# Nanobody replacements against an Asp23 family protein

A phenylalanine in a loop is the landmark of this site, which also takes in nearby strands and part of a helix. The target is a cell envelope-related Asp23 family protein from Pseudonocardiaceae, possibly a single domain of it. Every structure and binding outcome here was computed, not measured.

Target: MTAPLADTVAEAVLAHPAVHRLDPGPFGALASYLPGRRVEGVRAAGPGEPVEIGVVLKLGGPVPEVVADLRARVREVAGDVPVDVTVTDVVLAGDD

Starting nanobody: QVQLVESGGGSVQAGGSLRLSCAASGYTLRDYATAWFRQAPGKGDERVAVILSGGSGTNYADSVKGRFTISQDNAKNTVYLQMNSLKPEDTALYYCASWRRVDPYIAELNWGQGTQVTVSS

In silico complex, binder last:
């Protein structure tokens, strides 16, 4: 069973140690709509299409380096497409 | 077991008003974000208005800003879309959806069936 691209992107992003959570933005605009569920913080319409993600990061290393790494991770699963990363907040890592 | 049902659609002349209702059963809309979408023939879905859980915020598509108002009545477990100054371009199937995050990136999503709005010139 092949997972939808939005799920695969979300899982790849959440696996990054600097990512606290995916974030759909203040009014929830950044999401993918699937049967019975919404993937928060990812817009991935399909192969060959641009991907957009929204993230809250853990306080730590330089944000530009984390963003570049996230783009690379997304391209590993979505292909050589434009990837737009929005960092909506940075939080303390002590929550987990 | 859970259900969203739209009502209030119909035909109206340009410049008129309609009020759509999105009523939930089997769950409490206060805990969910709710949005109205519309689908015109040959167009993709457009999210026209959203109200965040607990009524904490609202947002509108530019195409309807200033003319449409989303609101919520928790006692009736219902979200409304007040549509004023209607234009023929507002003709569409209007439907609502509600969602609430249930894990790190998934939100439970419920759709209504839709109610037709037709605006004649």
């Amino acid at each position: 069973m092949t997972a939808p691209l939005a799920d695969t992107v979300a899982e790849a992003v959440l696996a990054h140690p600097a990512v606290h959570r995916l974030d759909p933005g203040p009014f929830g605009a950044l999401a993918s709509y699937l049967p019975g569920r919404r993937v928060e913080g990812v817009r991935a319409a399909g192969p060959g299409e641009p991907v957009e993600i929204g993230v809250v990061l853990k306080l730590g290393g330089p944000v530009p380096e984390v963003v570049a790494d996230l783009r690379a991770r997304v391209r590993e699963v979505a292909g050589d497409v434009p990837v737009d990363v929005t960092v909506t907040d940075v939080v303390l890592a002590g929550d987990d | 077991q859970v259900q969203l049902v739209e009502s209030g659609g119909g035909s109206v002349q340009a410049g008129g008003s309609l009020r759509l209702s999105c009523a939930a059963s089997g769950y409490t809309l206060r805990d969910y974000a709710t949005a109205w979408f519309r689908q015109a023939p040959g167009k993709g879905d457009e999210r026209v208005a959203v109200i965040l859980s607990g009524g904490s915020g609202t947002n509108y598509a530019d195409s309807v800003k200033g003319r449409f108002t989303i609101s919520q009545d928790n006692a009736k477990n219902t979200v409304y879309l007040q549509m004023n100054s209607l234009k023929p371009e507002d003709t569409a199937l209007y439907y609502c959806a509600s969602w609430r995050r249930v894990d790190p990136y998934i939100a439970e999503l419920n759709w209504g069936q839709g109610t037709q709005v037709t605006v004649s010139s």

Numbering runs sequentially along each chain, with no antibody scheme, and all replacements are in the binder.

In the starting model, the binder's Leu52 and Asn59 in CDR2 rested against that phenylalanine, Phe27. Framework residues Phe37 and Trp111 met the target's Tyr33. CDR3 ran alongside the target's Gly36 to Glu40, joined to it by backbone hydrogen bonds.

## Y105I/I106R

Y105I/I106R was evaluated against the starting design, and the predicted effect on binding was strongly unfavorable. In CDR3, Tyr105 had lain against the target's Ala10, Glu11, Leu14, Leu22 and Val39, and Ile106 against its Arg37. No reliable complex emerged. Placing one arginine beside another may have cost something, but the replacements were not separated.

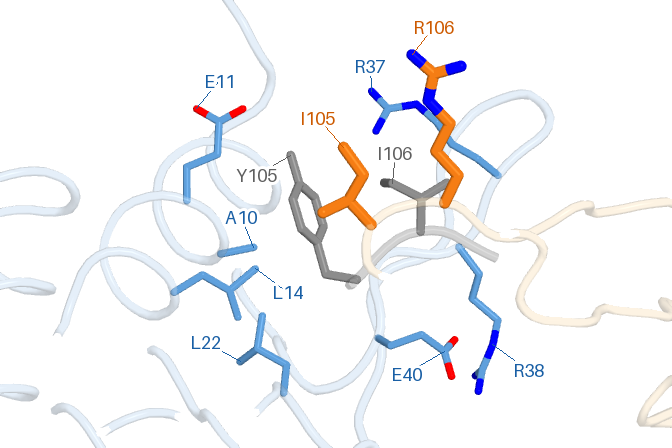
Y105I/I106R overlaid on the earlier pose near target Leu14, Leu22 and Arg37, with old side chains gray, new ones orange and target residues blue. Dashes in these pictures mark polar contacts in a single prediction; a bond that most other predictions lack is treated as absent in the text.

## L52G/D103G

The L52G/D103G variant was a weaker predicted binder than the running best. Glycine gave up Leu52's contact with the target's Phe27, while CDR3 position 103 had no consistent contact before or after. The binder's Arg47 gained contact with target Ala29, which apparently did not offset the lost hydrophobic packing or the added flexibility.

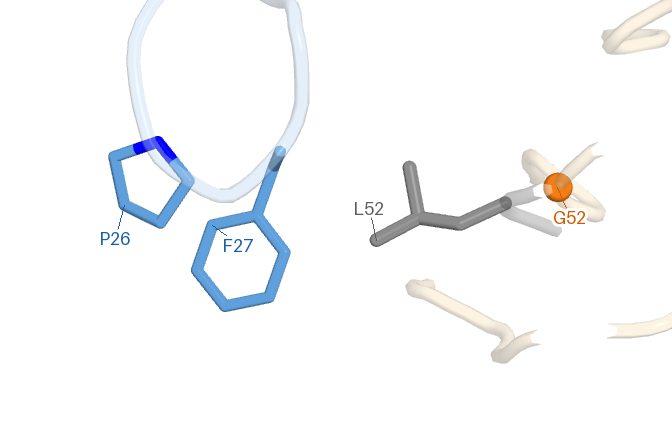
L52G beside target Pro26 and Phe27.

## V50Q/I106Y

When V50Q/I106Y was introduced, modelled binding was greatly weakened. Val50 in CDR2 had only grazed the target's Phe27, and Ile106 had leaned on its Arg37. The variant could not be placed reliably, so neither the polar glutamine nor the bulky tyrosine could be singled out.

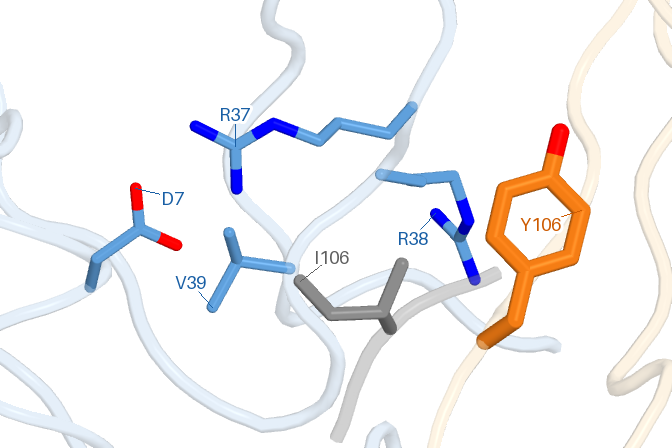
I106Y overlaid on the earlier pose near target Arg37, Arg38 and Val39.

## T58Y/I106Y

T58Y/I106Y sharply impaired predicted binding. Thr58 in CDR2 had been at the fringe of the target's Phe27, and the binding mode again became uncertain. The shared I106Y suggested that a ring fitted poorly beside target Arg37, though it was never tested alone.

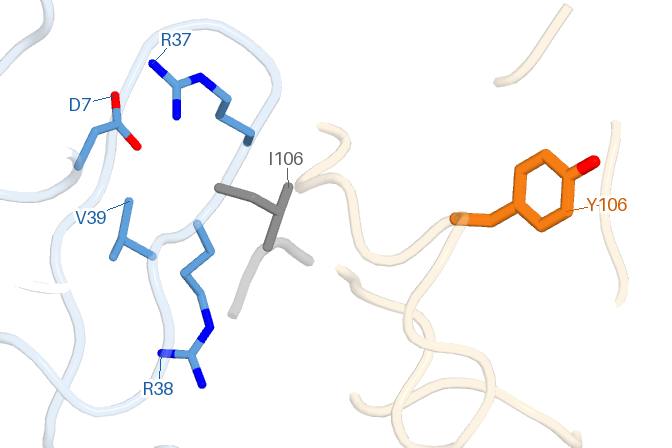
I106Y superimposed on the earlier pose beside target Asp7 and Arg37 to Val39.

## L52G/W99L

For L52G/W99L, the computed call was strongly unfavorable. Leu52 had touched the target's Phe27, and Trp99 in CDR3 its Arg38. The earlier L52G variant had kept a defined pose and this one did not, which cast suspicion on W99L. Tryptophan offers arginine a broad aromatic face that leucine lacks.

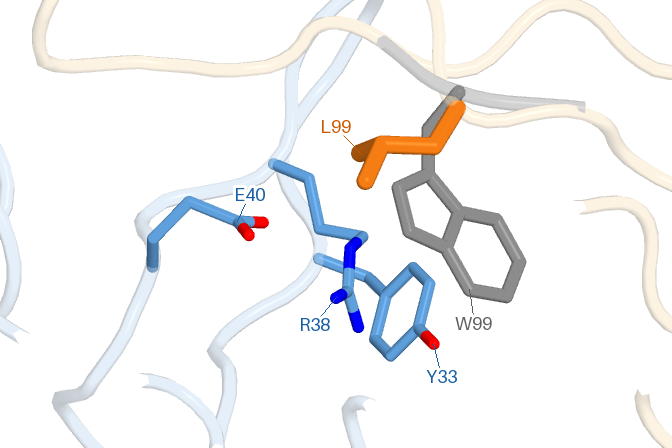
W99L overlaid on the earlier pose near target Tyr33, Arg38 and Glu40.

## W99D/L109N

The W99D/L109N variant was expected to bind far more weakly than the running best. Leu109 in CDR3 had nestled against the target's Tyr33 and Arg37, with a backbone hydrogen bond to Gly36. No dependable complex formed. Aspartate could in principle pair with target Arg38, but both replacements removed nonpolar surface.

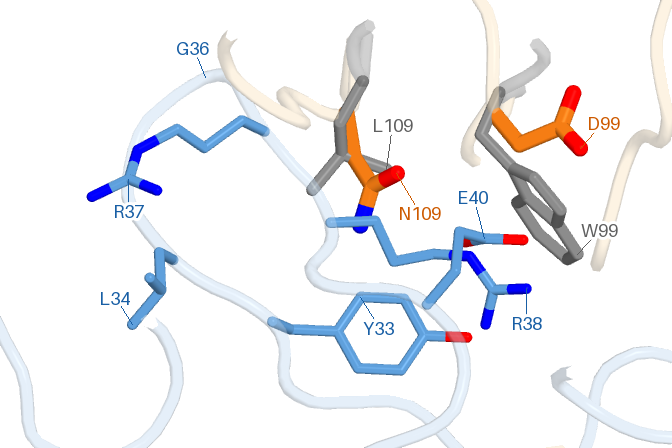
W99D/L109N overlaid on the earlier pose near target Tyr33, Gly36, Arg37 and Arg38.

## Y105G/L109I

With Y105G/L109I, predicted binding fell steeply and the pose was unresolved. Glycine removed the side chain that had reached the target's Leu14 and Leu22, and may have loosened the backbone bonded to its Glu40. Isoleucine's branching could also have disturbed the fit against target Tyr33.

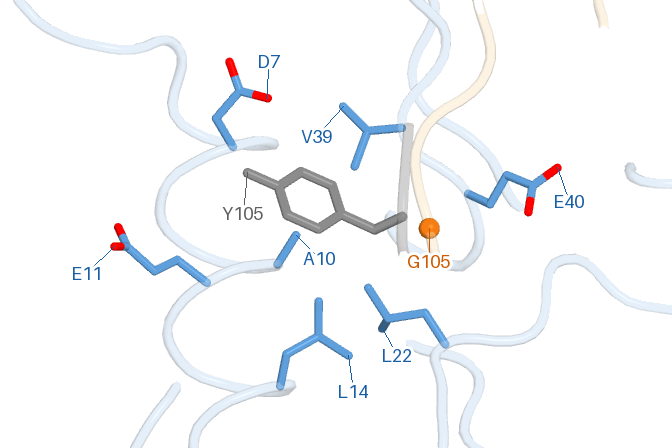
Y105G near target Glu11, Leu14, Leu22 and Glu40.

## I106K/A107S

I106K/A107S badly impaired modelled binding. Ala107 in CDR3 had touched the target's Glu40 and made a backbone hydrogen bond with its Arg38. Lysine would have brought positive charge near target Arg37, a plausible liability, but the placement was too uncertain to confirm this.

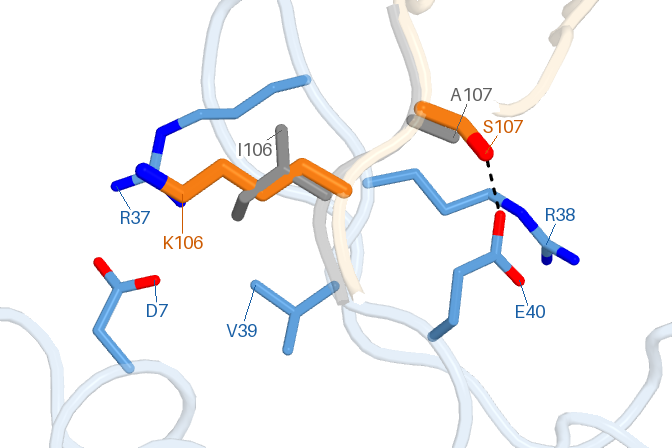
I106K/A107S alongside target Arg37 to Glu40.

## R101H/Y105H

R101H/Y105H was evaluated next, and the prediction was strongly unfavorable. Arg101 in CDR3 had hydrogen-bonded to the backbone of target Leu22 and lain against Glu40, despite the like charge of nearby Arg21. No trustworthy pose remained. Histidine has less reach than arginine, and at 105 it may have been too polar for the target's leucines.

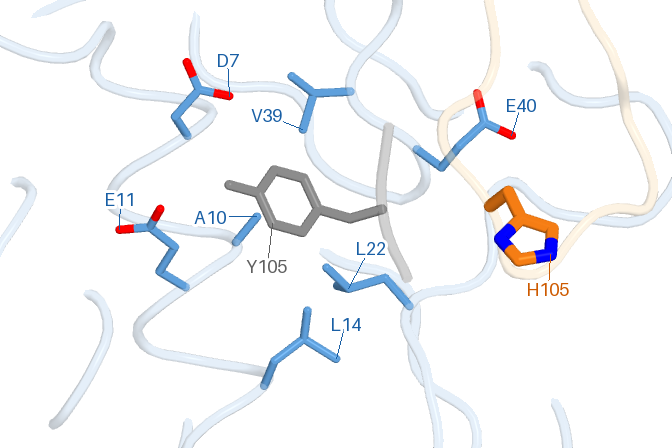
Y105H overlaid on the earlier pose near target Glu11, Leu14 and Leu22.

## N59V/I106T

The N59V/I106T variant was a much weaker predicted binder than the running best. Asn59 had adjoined the target's Phe27, and Ile106 its Arg37. Threonine keeps isoleucine's branching with less nonpolar surface, but without a credible complex the loss could not be assigned to either position.

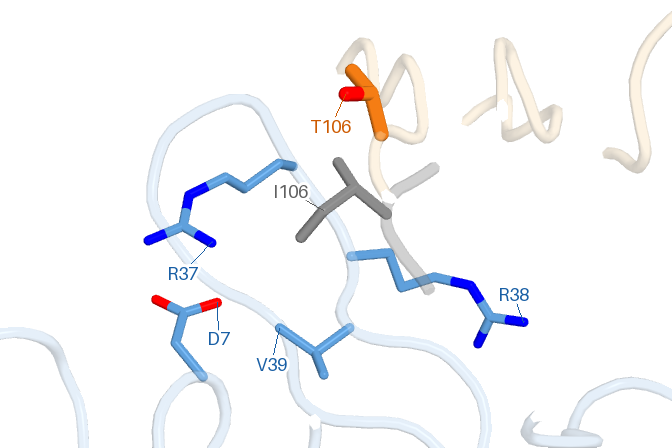
I106T overlaid on the earlier pose near target Arg37 and Val39.

## D103T/A107S

When D103T/A107S was introduced, predicted binding improved, and this became the running best. Ser107 kept the backbone bond to the target's Arg38 and added a hydrogen bond to Glu40, whose carboxylate suits a hydroxyl. The binder's Ile106 gained contact with target Val39, while Arg101 lost its bond to target Leu22. Thr103 made no lasting contact, though it may have contributed. The result also pointed to lysine as the likelier problem in I106K/A107S.

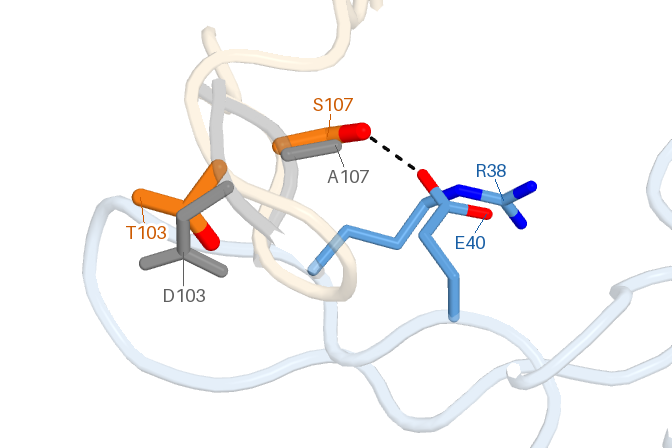
D103T/A107S with target Arg38 and Glu40.

## V50W/G57A

V50W/G57A severely impaired computed binding. Both CDR2 positions had only brushed the target's Phe27, and the enlarged variant found no reliable placement. Tryptophan may have crowded the site, or alanine may have restricted a turn that relied on glycine.

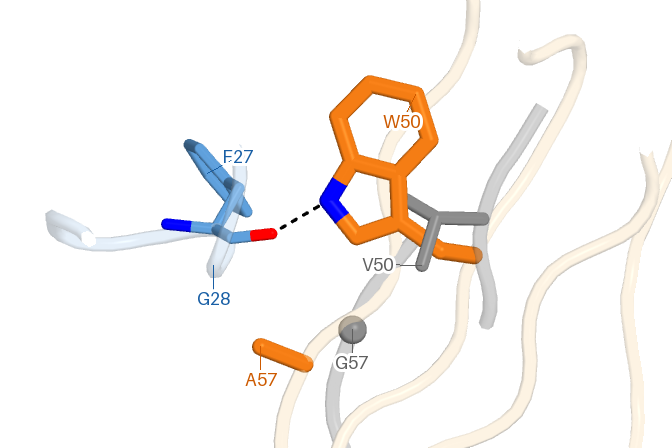
V50W/G57A beside target Phe27 and Gly28.

## W99L/S107A

For W99L/S107A, the predicted effect was strongly unfavorable, with no settled pose. The variant removed both the ring against the target's Arg38 and the hydroxyl bonded to its Glu40. Ala107 had supported a defined complex in the starting design, so W99L was the likelier cause.

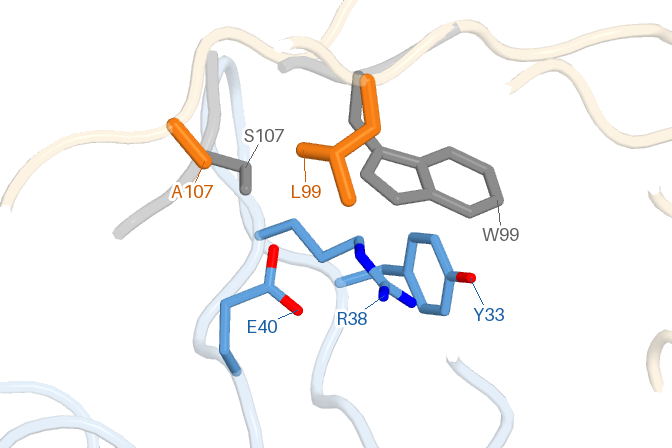
W99L/S107A overlaid on the earlier pose near target Arg38 and Glu40.

## T58I/E108S

The T58I/E108S variant was modelled as a far weaker binder than the running best. Position 58 still only skimmed the target's Phe27, and position 108 in CDR3 its Gly36. The contacts did not explain the drop.

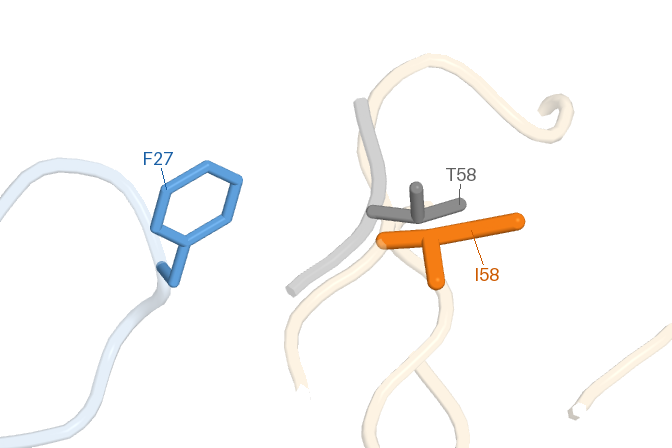
T58I beside target Phe27.

## S53P/Y105A

With S53P/Y105A, computed binding improved, and both replacements were carried forward. Ala105 kept contact with the target's Leu14 and Leu22 and the backbone bond to Glu40, but gave up Ala10, Glu11 and Val39. The binder's Pro104 now packed against target Leu14 and Arg21, and Arg101 regained its bond to target Leu22. The smaller side chain may have let CDR3 sit closer. Pro53 had no consistent target contact but could have stiffened CDR2, so the credit remained shared.

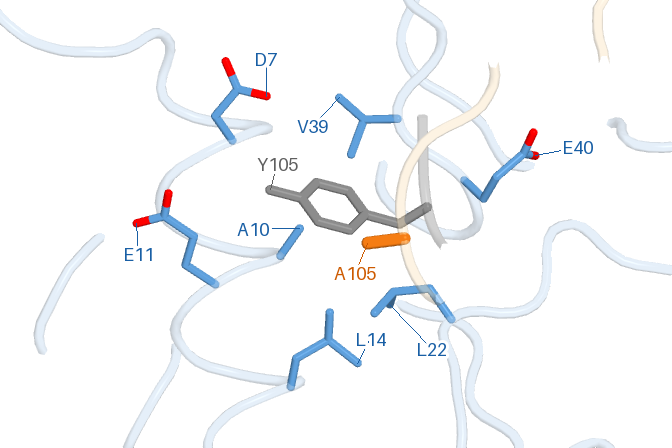
Y105A near target Leu14, Leu22 and Glu40.

## A105Y/L109I

A105Y/L109I greatly impaired predicted binding. The restored tyrosine reached the target's Ala10 and Val39 and hydrogen-bonded to Glu11. However, the binder's Pro104 lost its packing on target Leu14 and Arg21 and its backbone bond to Leu22. Ile109 held target Tyr33 and Arg37, trading Arg38 for packing on Gly36. Tyrosine may have displaced Pro104, although L109I could also have contributed.

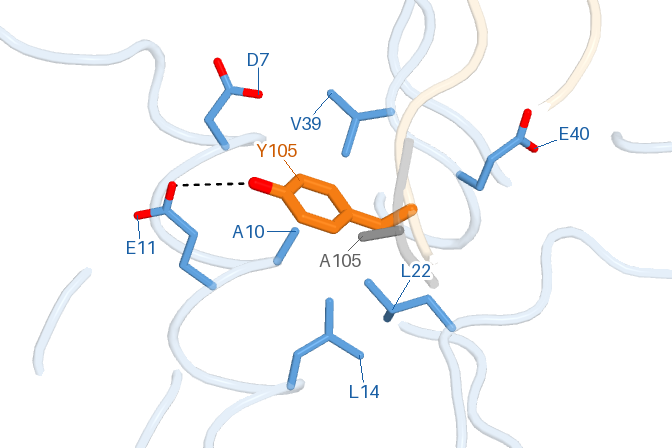
A105Y near target Ala10, Glu11, Leu14 and Leu22.

## L52Q/W99Y

The computed verdict on L52Q/W99Y was strongly unfavorable, and the pose was indeterminate. Glutamine put a polar group where leucine had met the target's Phe27, and tyrosine offered its Arg38 a smaller ring. Keeping position 99 aromatic was not enough in this pairing.

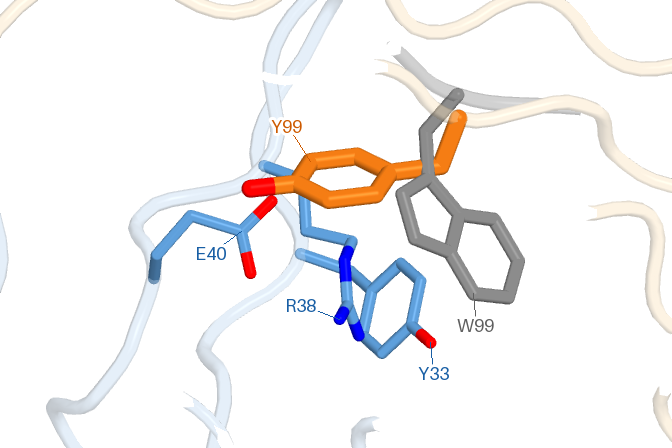
W99Y overlaid on the earlier pose near target Tyr33 and Arg38.

## W99D/I106D

The W99D/I106D variant was a much weaker predicted binder than the running best. Trp99 had covered the target's Arg38, and Ile106 its Arg37 and Val39. Despite their complementary charge, the aspartates yielded no reliable complex, suggesting that packing mattered more here.

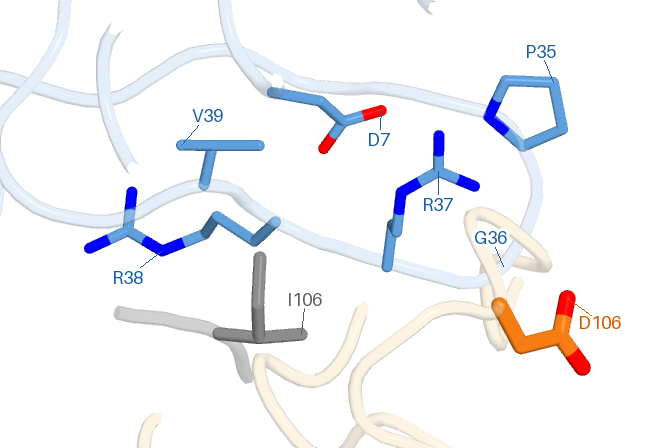
W99D/I106D overlaid on the earlier pose, showing I106D near target Arg37 to Val39.

## The resulting design

The best design overall carried S53P/D103T/Y105A/A107S. It had a confidently modelled interface and was predicted to bind far better than the starting nanobody.

Final sequence: QVQLVESGGGSVQAGGSLRLSCAASGYTLRDYATAWFRQAPGKGDERVAVILPGGSGTNYADSVKGRFTISQDNAKNTVYLQMNSLKPEDTALYYCASWRRVTPAISELNWGQGTQVTVSS

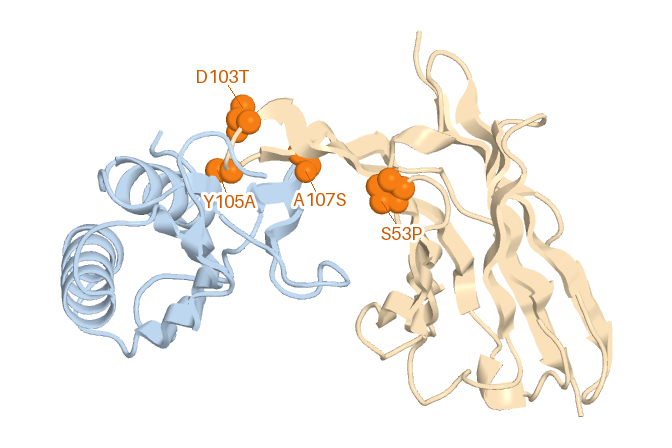
The final complex, with the target pale blue, the binder pale orange and side chains that differ from the start as orange spheres.

## What the target wants

The predictions favored a CDR3 held along the target's strand by backbone hydrogen bonds from binder positions 105, 107 and 109. Around these they favored broad aromatic Trp99 on target Arg38, nonpolar Ile106 on Arg37 and Val39, and Leu109 on Tyr33. Small side chains suited two positions: Ser107 offered a hydroxyl to target Glu40, and Ala105 shared the Leu14 and Leu22 patch with the binder's Pro104. Long-reaching Arg101 bonded to the target's backbone. Elsewhere, Leu52 and Asn59 held target Phe27, while Phe37 and Trp111 held Tyr33.

The models argued against replacing Trp99, Ile106, Leu109 or Leu52, against acidic residues in place of packing on the arginines, and against added bulk around target Phe27. Because every variant carried two replacements, these preferences for individual positions remained inferences.